Mutations in a nanobody designed against a bacterial sorting domain protein

The target is a bacterial secretion system C-terminal sorting domain-containing protein.

Target sequence: MITPNEFAISQNYPNPFNPTTVISFSLPVAGLVNLEVFNINGRNVGSAQDRPLRDGWMEAGQHNITFDGSDLPSGIYFARMTAEDYTQTQKLVLLK

Starting nanobody, numbered sequentially along the chain: QVKLQESGGGLVQPGESLTLSCAVSVRLGGVRITGWYRQAPGKQREMVASINSDGGTYYLDSVKGRFTVSRDNTKNTVKLQMNSLKPEDTAIYYCNALRRPGVFSDFYWGQGTQVTVSS

Folding the sequences together gives this model.
Amino acid sequence: MITPNEFAISQNYPNPFNPTTVISFSLPVAGLVNLEVFNINGRNVGSAQDRPLRDGWMEAGQHNITFDGSDLPSGIYFARMTAEDYTQTQKLVLLK
Amino acid sequence: QVKLQESGGGLVQPGESLTLSCAVSVRLGGVRITGWYRQAPGKQREMVASINSDGGTYYLDSVKGRFTVSRDNTKNTVKLQMNSLKPEDTAIYYCNALRRPGVFSDFYWGQGTQVTVSS
């Protein structure tokens, strides 16, 4: 079993993206995770029922989540991951 | 700001039970996820149990069947019932909660309550 050594959120791929990208993150231990996507005004854009967000328990390991920007305008977005004391943000570039 | 306060820790014998309680300073209806972590000396902090706002629960394998997490939104409390305690359960137990006080969601932590199960 291969378990990551640290909490991390990786640069999404592809980036820039059109209209989908994969947000990858790692958990060294199982626990609660929050992952939200925001626009430049700080508004959450990934909370719609048809867009996956992570907001709860996740096992240790490497995780991949597809983010679909089909209903969003081209622009800069931010994926913010919080787990325990870890908080980091990745810039997502939607280029339609 | 969100304040969390744990209580109910103590020294017990193997096989005994304890109930931990976590008082949350905001209405639990606005708190999406709450949970309990523990940390023994020299070890990495590990999640023990969680309960989300729709009632879904998670338990660490080593505590399944012995520990039960619950939340009472009317009393703004989260509880961890710990039965059949073992020396391996000795740790500081922390409650946490996910809350969005402004633009971003963050986890808030209590200061911890010590649980000691004598060997």
């Amino acid at each position: 079993m291969i378990t990551p050594n640290e909490f991390a959120i990786s640069q999404n791929y592809p980036n820039p993206f059109n209209p989908t990208t994969v947000i990858s993150f790692s958990l060294p231990v199982a626990g609660l995770v929050n992952l939200e996507v925001f626009n430049i005004n700080g508004r959450n854009v990934g909370s719609a029922q048809d867009r996956p967000l992570r907001d709860g328990w996740m096992e240790a390991g490497q995780h991949n989540i597809t983010f679909d920007g089909s209903d969003l305008p081209s622009g800069i977005y931010f994926a913010r991951m919080t787990a325990e004391d870890y908080t980091q943000t990745q810039k997502l570039v939607l280029l339609k | 700001q969100v304040k969390l306060q744990e209580s109910g820790g103590g020294l017990v014998q193997p096989g005994e039970s304890l109930t931990l309680s976590c008082a949350v300073s905001v209405r639990l209806g606005g708190v999406r996820i709450t949970g309990w972590y523990r940390q023994a000396p020299g070890k990495q902090r590990e999640m023990v149990a969680s309960i989300n706002s729709d009632g879904g629960t998670y338990y660490l394998d080593s505590v399944k069947g012995r520990f039960t997490v619950s939340r009472d939104n009317t009393k703004n409390t989260v509880k961890l019932q710990m039965n059949s305690l073992k020396p391996e359960d000795t740790a500081i137990y922390y409650c946490n909660a996910l809350r969005r006080p402004g633009v971003f969601s963050d986890f808030y932590w209590g200061q911890g309550t010590q649980v000691t199960v004598s060997s």

All structures, gains, losses and neutral effects described here are computed, not measured.

The first mutant changes the nanobody's Ile33 to Ser in CDR1 and Asp106 to Leu in CDR3, and is predicted to be deleterious. In the starting design, Ile33 rests against the target's Leu32 and Asp55, while Asp106 forms a salt bridge with its Arg80. Serine offers less nonpolar surface and leucine has no charge, so either could explain why the mutant finds no reliable binding position.

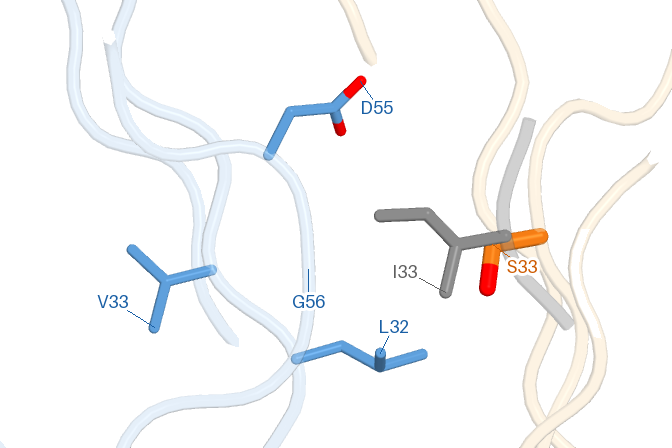
Ile33 to Ser near the target's Leu32 and Asp55, with the old side chain in gray, the new one in orange and target residues in blue. Throughout, dashed lines are the polar contacts of just the one model drawn; the discussion ignores those that don't recur across predictions.

Changing Phe104 to Leu in CDR3 is predicted to be deleterious. The phenylalanine ring lies against the target's Phe38 and Arg80, and without it the complex cannot be modelled with confidence. Leucine is also hydrophobic, but may be too short and branched to fit these partners.

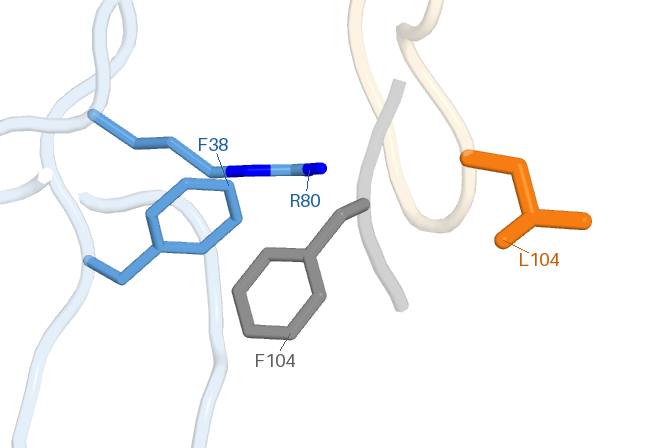
Phe104 to Leu beside the target's Phe38 and Arg80.

Arg100 to His, Ser105 to Thr and Asp106 to Phe, all in CDR3, are together predicted to be deleterious. The original arginine and aspartate pair with the target's Glu36 and Arg80 respectively, and the serine hydrogen-bonds to both. The mutant's placement is uncertain, plausibly because it gives up this charge complementarity.

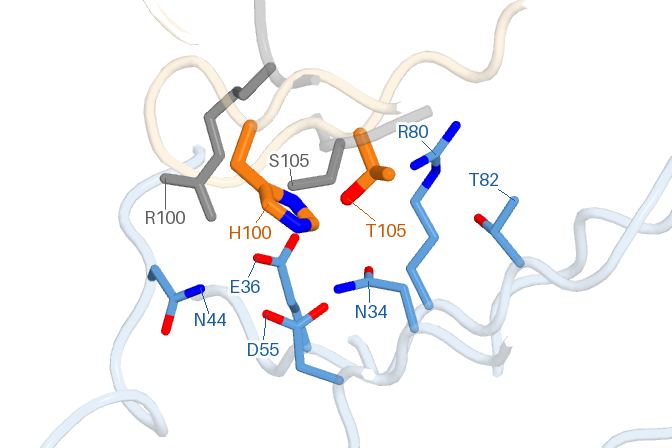
Ser105 to Thr and Arg100 to His, overlaid on the earlier design's pose near the target's Glu36 and Arg80.

Arg99 to Tyr, also in CDR3, is predicted to be strongly beneficial. Neither residue makes lasting contact with the target. Nearby, the nanobody's Val103 gains contact with the target's Phe38 and the backbone of Ser105 bonds to Glu36, while Arg100 loses its salt bridge to that glutamate. Tyrosine may therefore act indirectly, by shaping the loop. This mutant becomes the best design so far, and Tyr99 is carried forward.

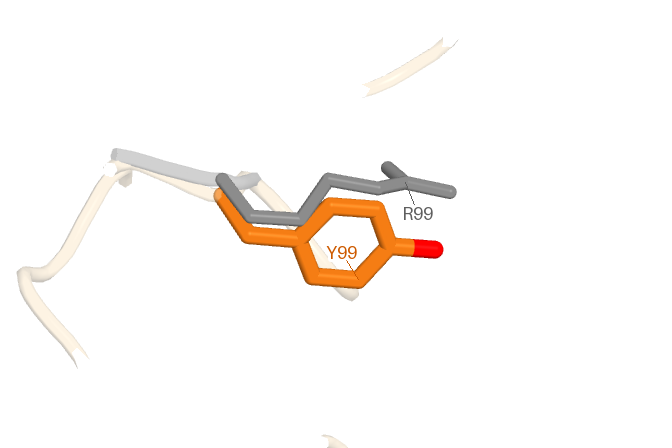
Arg99 to Tyr, with no target residue near enough to be drawn.

Combining Val103 to Thr with Phe104 to Glu is predicted to be strongly deleterious. The two original side chains cover the target's Phe38, with the valine also reaching Gly42 and the phenylalanine Arg80. Glutamate could in principle pair with that arginine, but no dependable complex emerges, suggesting that this patch needs nonpolar cover.

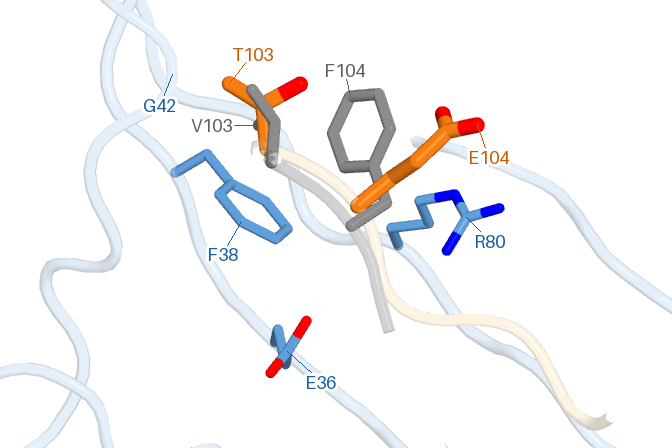
Phe104 to Glu and Val103 to Thr near the target's Phe38, Gly42 and Arg80.

A mutant with Arg32 to Ser in CDR1, plus Ser105 to Tyr and Phe107 to Ser in CDR3, is predicted to be deleterious. Ser32 gives up the arginine's salt bridges to the target's Glu36 and Asp55. Ser107 trades the ring's packing against the target's Leu32, Val33 and Thr82 for a hydrogen bond to the backbone of Glu84. Tyr105 lies along the target's Asn34 and Glu36 and bonds through its backbone to Arg80 and Thr82, but the losses appear to outweigh such gains.

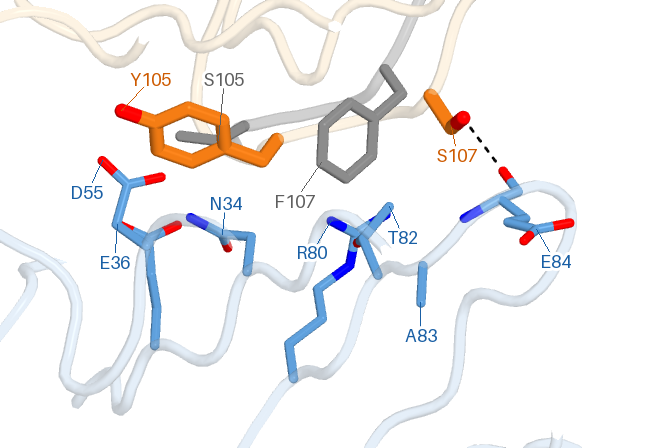
Ser105 to Tyr and Phe107 to Ser near the target's Asn34, Glu36, Thr82 and Glu84.

Leu98 to Asn with Phe104 to Thr, both in CDR3, is predicted to be highly deleterious. Polar side chains replace the leucine that touches the target's Asn34 and the ring that meets its Phe38 and Arg80. The nanobody no longer settles convincingly on the target, probably for want of this packing.

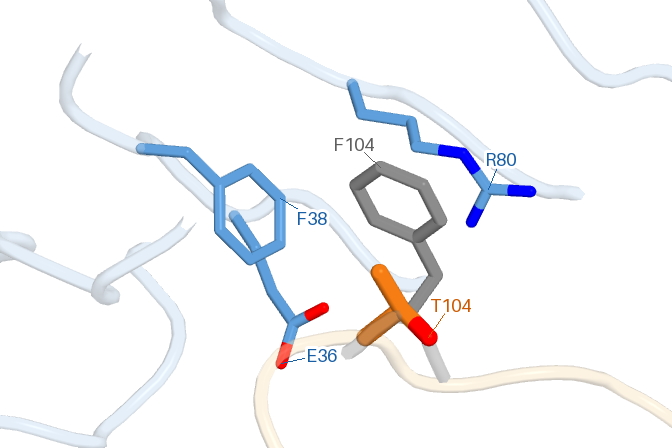
Phe104 to Thr, superimposed on the earlier design's pose beside the target's Glu36, Phe38 and Arg80.

Tyr58 to His in CDR2, with Gly102 to Arg and Ser105 to Tyr in CDR3, is predicted to be beneficial. His58 stays against the target's Trp57, though without the tyrosine's hydrogen bond in this model, and Arg102, like the glycine, has no persistent partner. Tyr105 gives up the serine's side-chain bond to the target's Glu36 but packs against Glu36 and Pro52, and its backbone now bonds to Asn34 as well as Glu36 and Arg80. The nanobody's Leu98 and Phe107 gain contact with the target's Asp55 and Asn34 respectively, while Val103 loses its contacts. Tyr105 is a plausible contributor, although its effect is not isolated. All three mutations enter the best design so far.

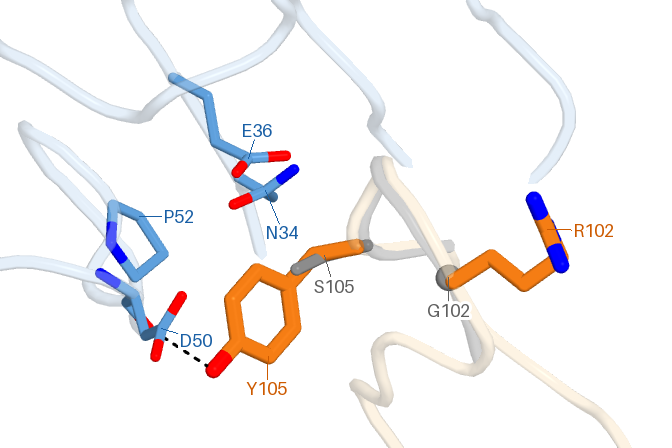
Ser105 to Tyr and Gly102 to Arg near the target's Asn34, Glu36, Asp50 and Pro52.

Pairing Thr34 to Val in CDR1 with Phe107 to Trp is predicted to be beneficial. The nanobody's residue 34 makes no regular contact in either form. Trp107 keeps the phenylalanine's packing against the target's Leu32, Val33, Asn34 and Thr82 and adds hydrogen bonding to Thr82, including its backbone. An indole offers both a broad face and a hydrogen-bond donor, which may explain the gain, though Val34 could help from within the nanobody. Both are kept in the best design so far.

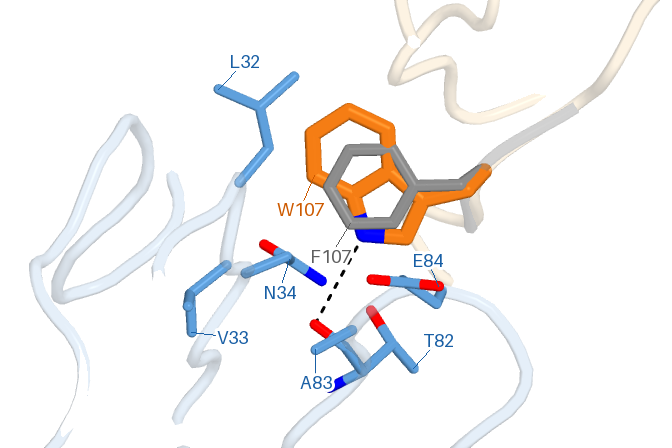
Phe107 to Trp among the target's Leu32, Val33, Asn34 and Thr82.

Leu98 to Gln, Arg100 to His and Trp107 to Ser are jointly predicted to be strongly deleterious. They replace the leucine lying against the target's Asn34 and Asp55, the arginine now paired with its Asp50, and the ring bonded to its Thr82. The resulting complex is too uncertain to show which loss matters most.

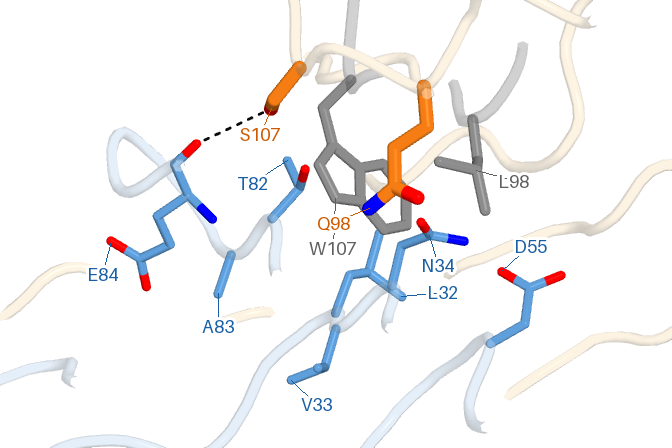
Trp107 to Ser and Leu98 to Gln near the target's Leu32, Asn34, Asp55 and Thr82.

On its own, Leu98 to Ala is predicted to be highly deleterious. Alanine no longer reaches the target's Asn34 or Asp55. The nanobody's Ile33 also loses contact with Asp55, and its framework Tyr37 loses packing against the target's Leu32. Arg100 regains a salt bridge to the target's Glu36, but this does not compensate. Leucine's bulk seems to support the surrounding interface, even though its own partners are polar.

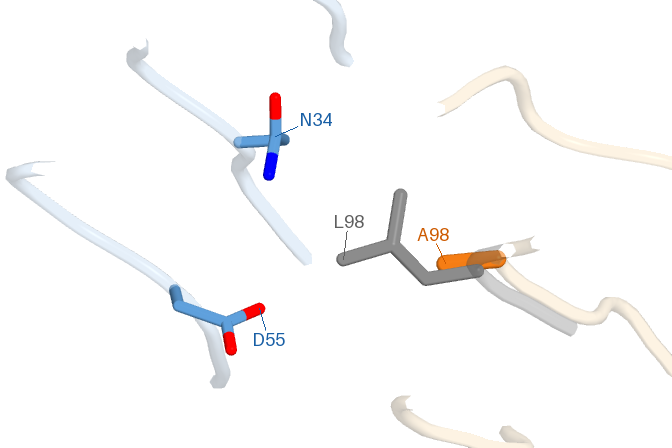
Leu98 to Ala beside the target's Asn34 and Asp55.

Tyr105 to Arg is predicted to be strongly deleterious. Arginine forms salt bridges with the target's Glu36 and Asp50, but loses the contact with Pro52 and the backbone bonds to Asn34 and Glu36. The nanobody's Leu98 also parts from the target's Asp55, and Trp107 from Asn34. Close packing and backbone bonding apparently matter more here than matching the local charge.

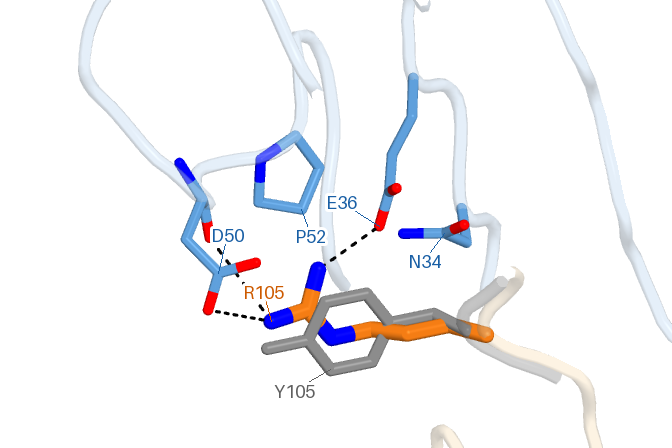
Tyr105 to Arg near the target's Asn34, Glu36, Asp50 and Pro52.

For His58 to Ile with Leu98 to Asn, the effect is predicted to be severely deleterious. In the best design so far, His58 both touches and hydrogen-bonds to the target's Trp57, and an isoleucine side chain cannot make that bond. Asparagine again removes the nonpolar bulk next to the target's Asn34 and Asp55. No trustworthy binding position is found, and either mutation may be responsible.

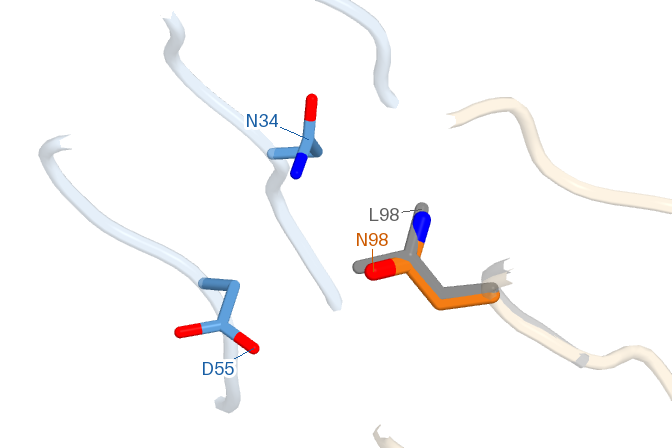
Leu98 to Asn beside the target's Asn34 and Asp55.

The combination of Ile33 to Leu, Phe104 to Tyr and Asp106 to Tyr is predicted to be strongly deleterious. Leu33 keeps contact with the target's Asp55 but exchanges Leu32 for Gly56. Tyr104 still meets the target's Phe38 and Arg80, whereas Tyr106 only grazes the arginine that aspartate paired with. The nanobody's Arg100 also loses its salt bridge to the target's Asp50. Lost charge pairing and reduced cover of Leu32 are both plausible causes.

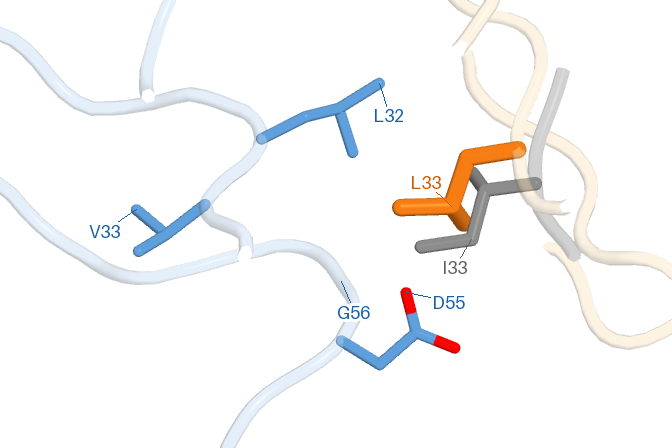
Ile33 to Leu near the target's Leu32, Asp55 and Gly56.

Gly35 to Tyr in CDR1, together with Phe104 to Ala and Asp106 to Asn, is predicted to be highly deleterious. The glycine just brushes the target's Leu32, so a ring may crowd that spot. Alanine removes the cover over the target's Phe38, and asparagine the charge facing its Arg80. The complex is too poorly defined to separate these effects.

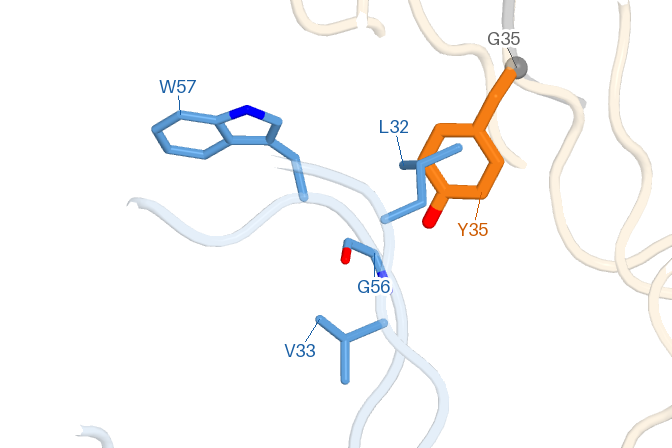
Gly35 to Tyr, overlaid on the earlier design's pose near the target's Leu32, Val33 and Trp57.

Phe104 to Met is predicted to be neutral. Methionine preserves the contacts with the target's Phe38 and Arg80, so an aromatic ring seems dispensable. Its long, flexible chain may reach where leucine could not, although leucine was tried in an earlier design. The best design so far retains Phe104.

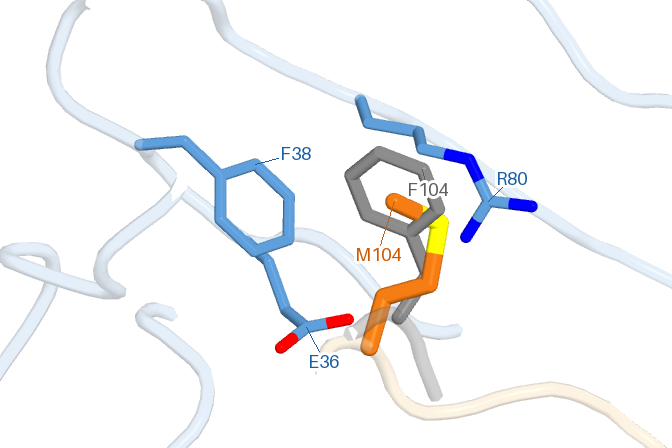
Phe104 to Met beside the target's Glu36, Phe38 and Arg80.

The best design overall carries Thr34 to Val, Tyr58 to His, Arg99 to Tyr, Gly102 to Arg, Ser105 to Tyr and Phe107 to Trp. It is predicted to be a large improvement on the start, and its interface is modelled with confidence.

Final nanobody: QVKLQESGGGLVQPGESLTLSCAVSVRLGGVRIVGWYRQAPGKQREMVASINSDGGTHYLDSVKGRFTVSRDNTKNTVKLQMNSLKPEDTAIYYCNALYRPRVFYDWYWGQGTQVTVSS

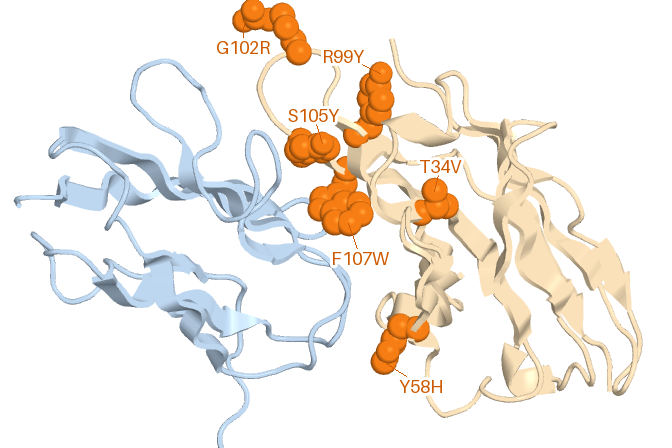
The final complex, with the target in pale blue, the nanobody in pale orange and the side chains that differ from the start as orange spheres.

Against this target, the predictions favor a CDR3 that packs closely along the surface. They favor leucine at nanobody position 98, against the target's Asn34 and Asp55, and phenylalanine or methionine at 104, against Phe38 and Arg80. Tyrosine suits 105, where the backbone bonds to the target, and tryptophan suits 107, beside the target's Leu32 and Thr82, though both were adopted alongside other mutations. Tyrosine is preferred to arginine at 99 despite making no steady contact.

Around this core, the best model pairs the nanobody's Arg32 with the target's Asp55, Arg100 with Asp50, Asp106 with Arg80, and framework Arg45 with Glu84 and Asp85. The nanobody's Ile33, Tyr37 and Met47 cover the target's Leu32, and His58 meets its Trp57. The predictions most clearly discourage alanine at 98, leucine at 104 and arginine at 105. Evidence from combined mutations also argues against small or polar replacements at 98, 104 and 107, and against removing the charge at 106.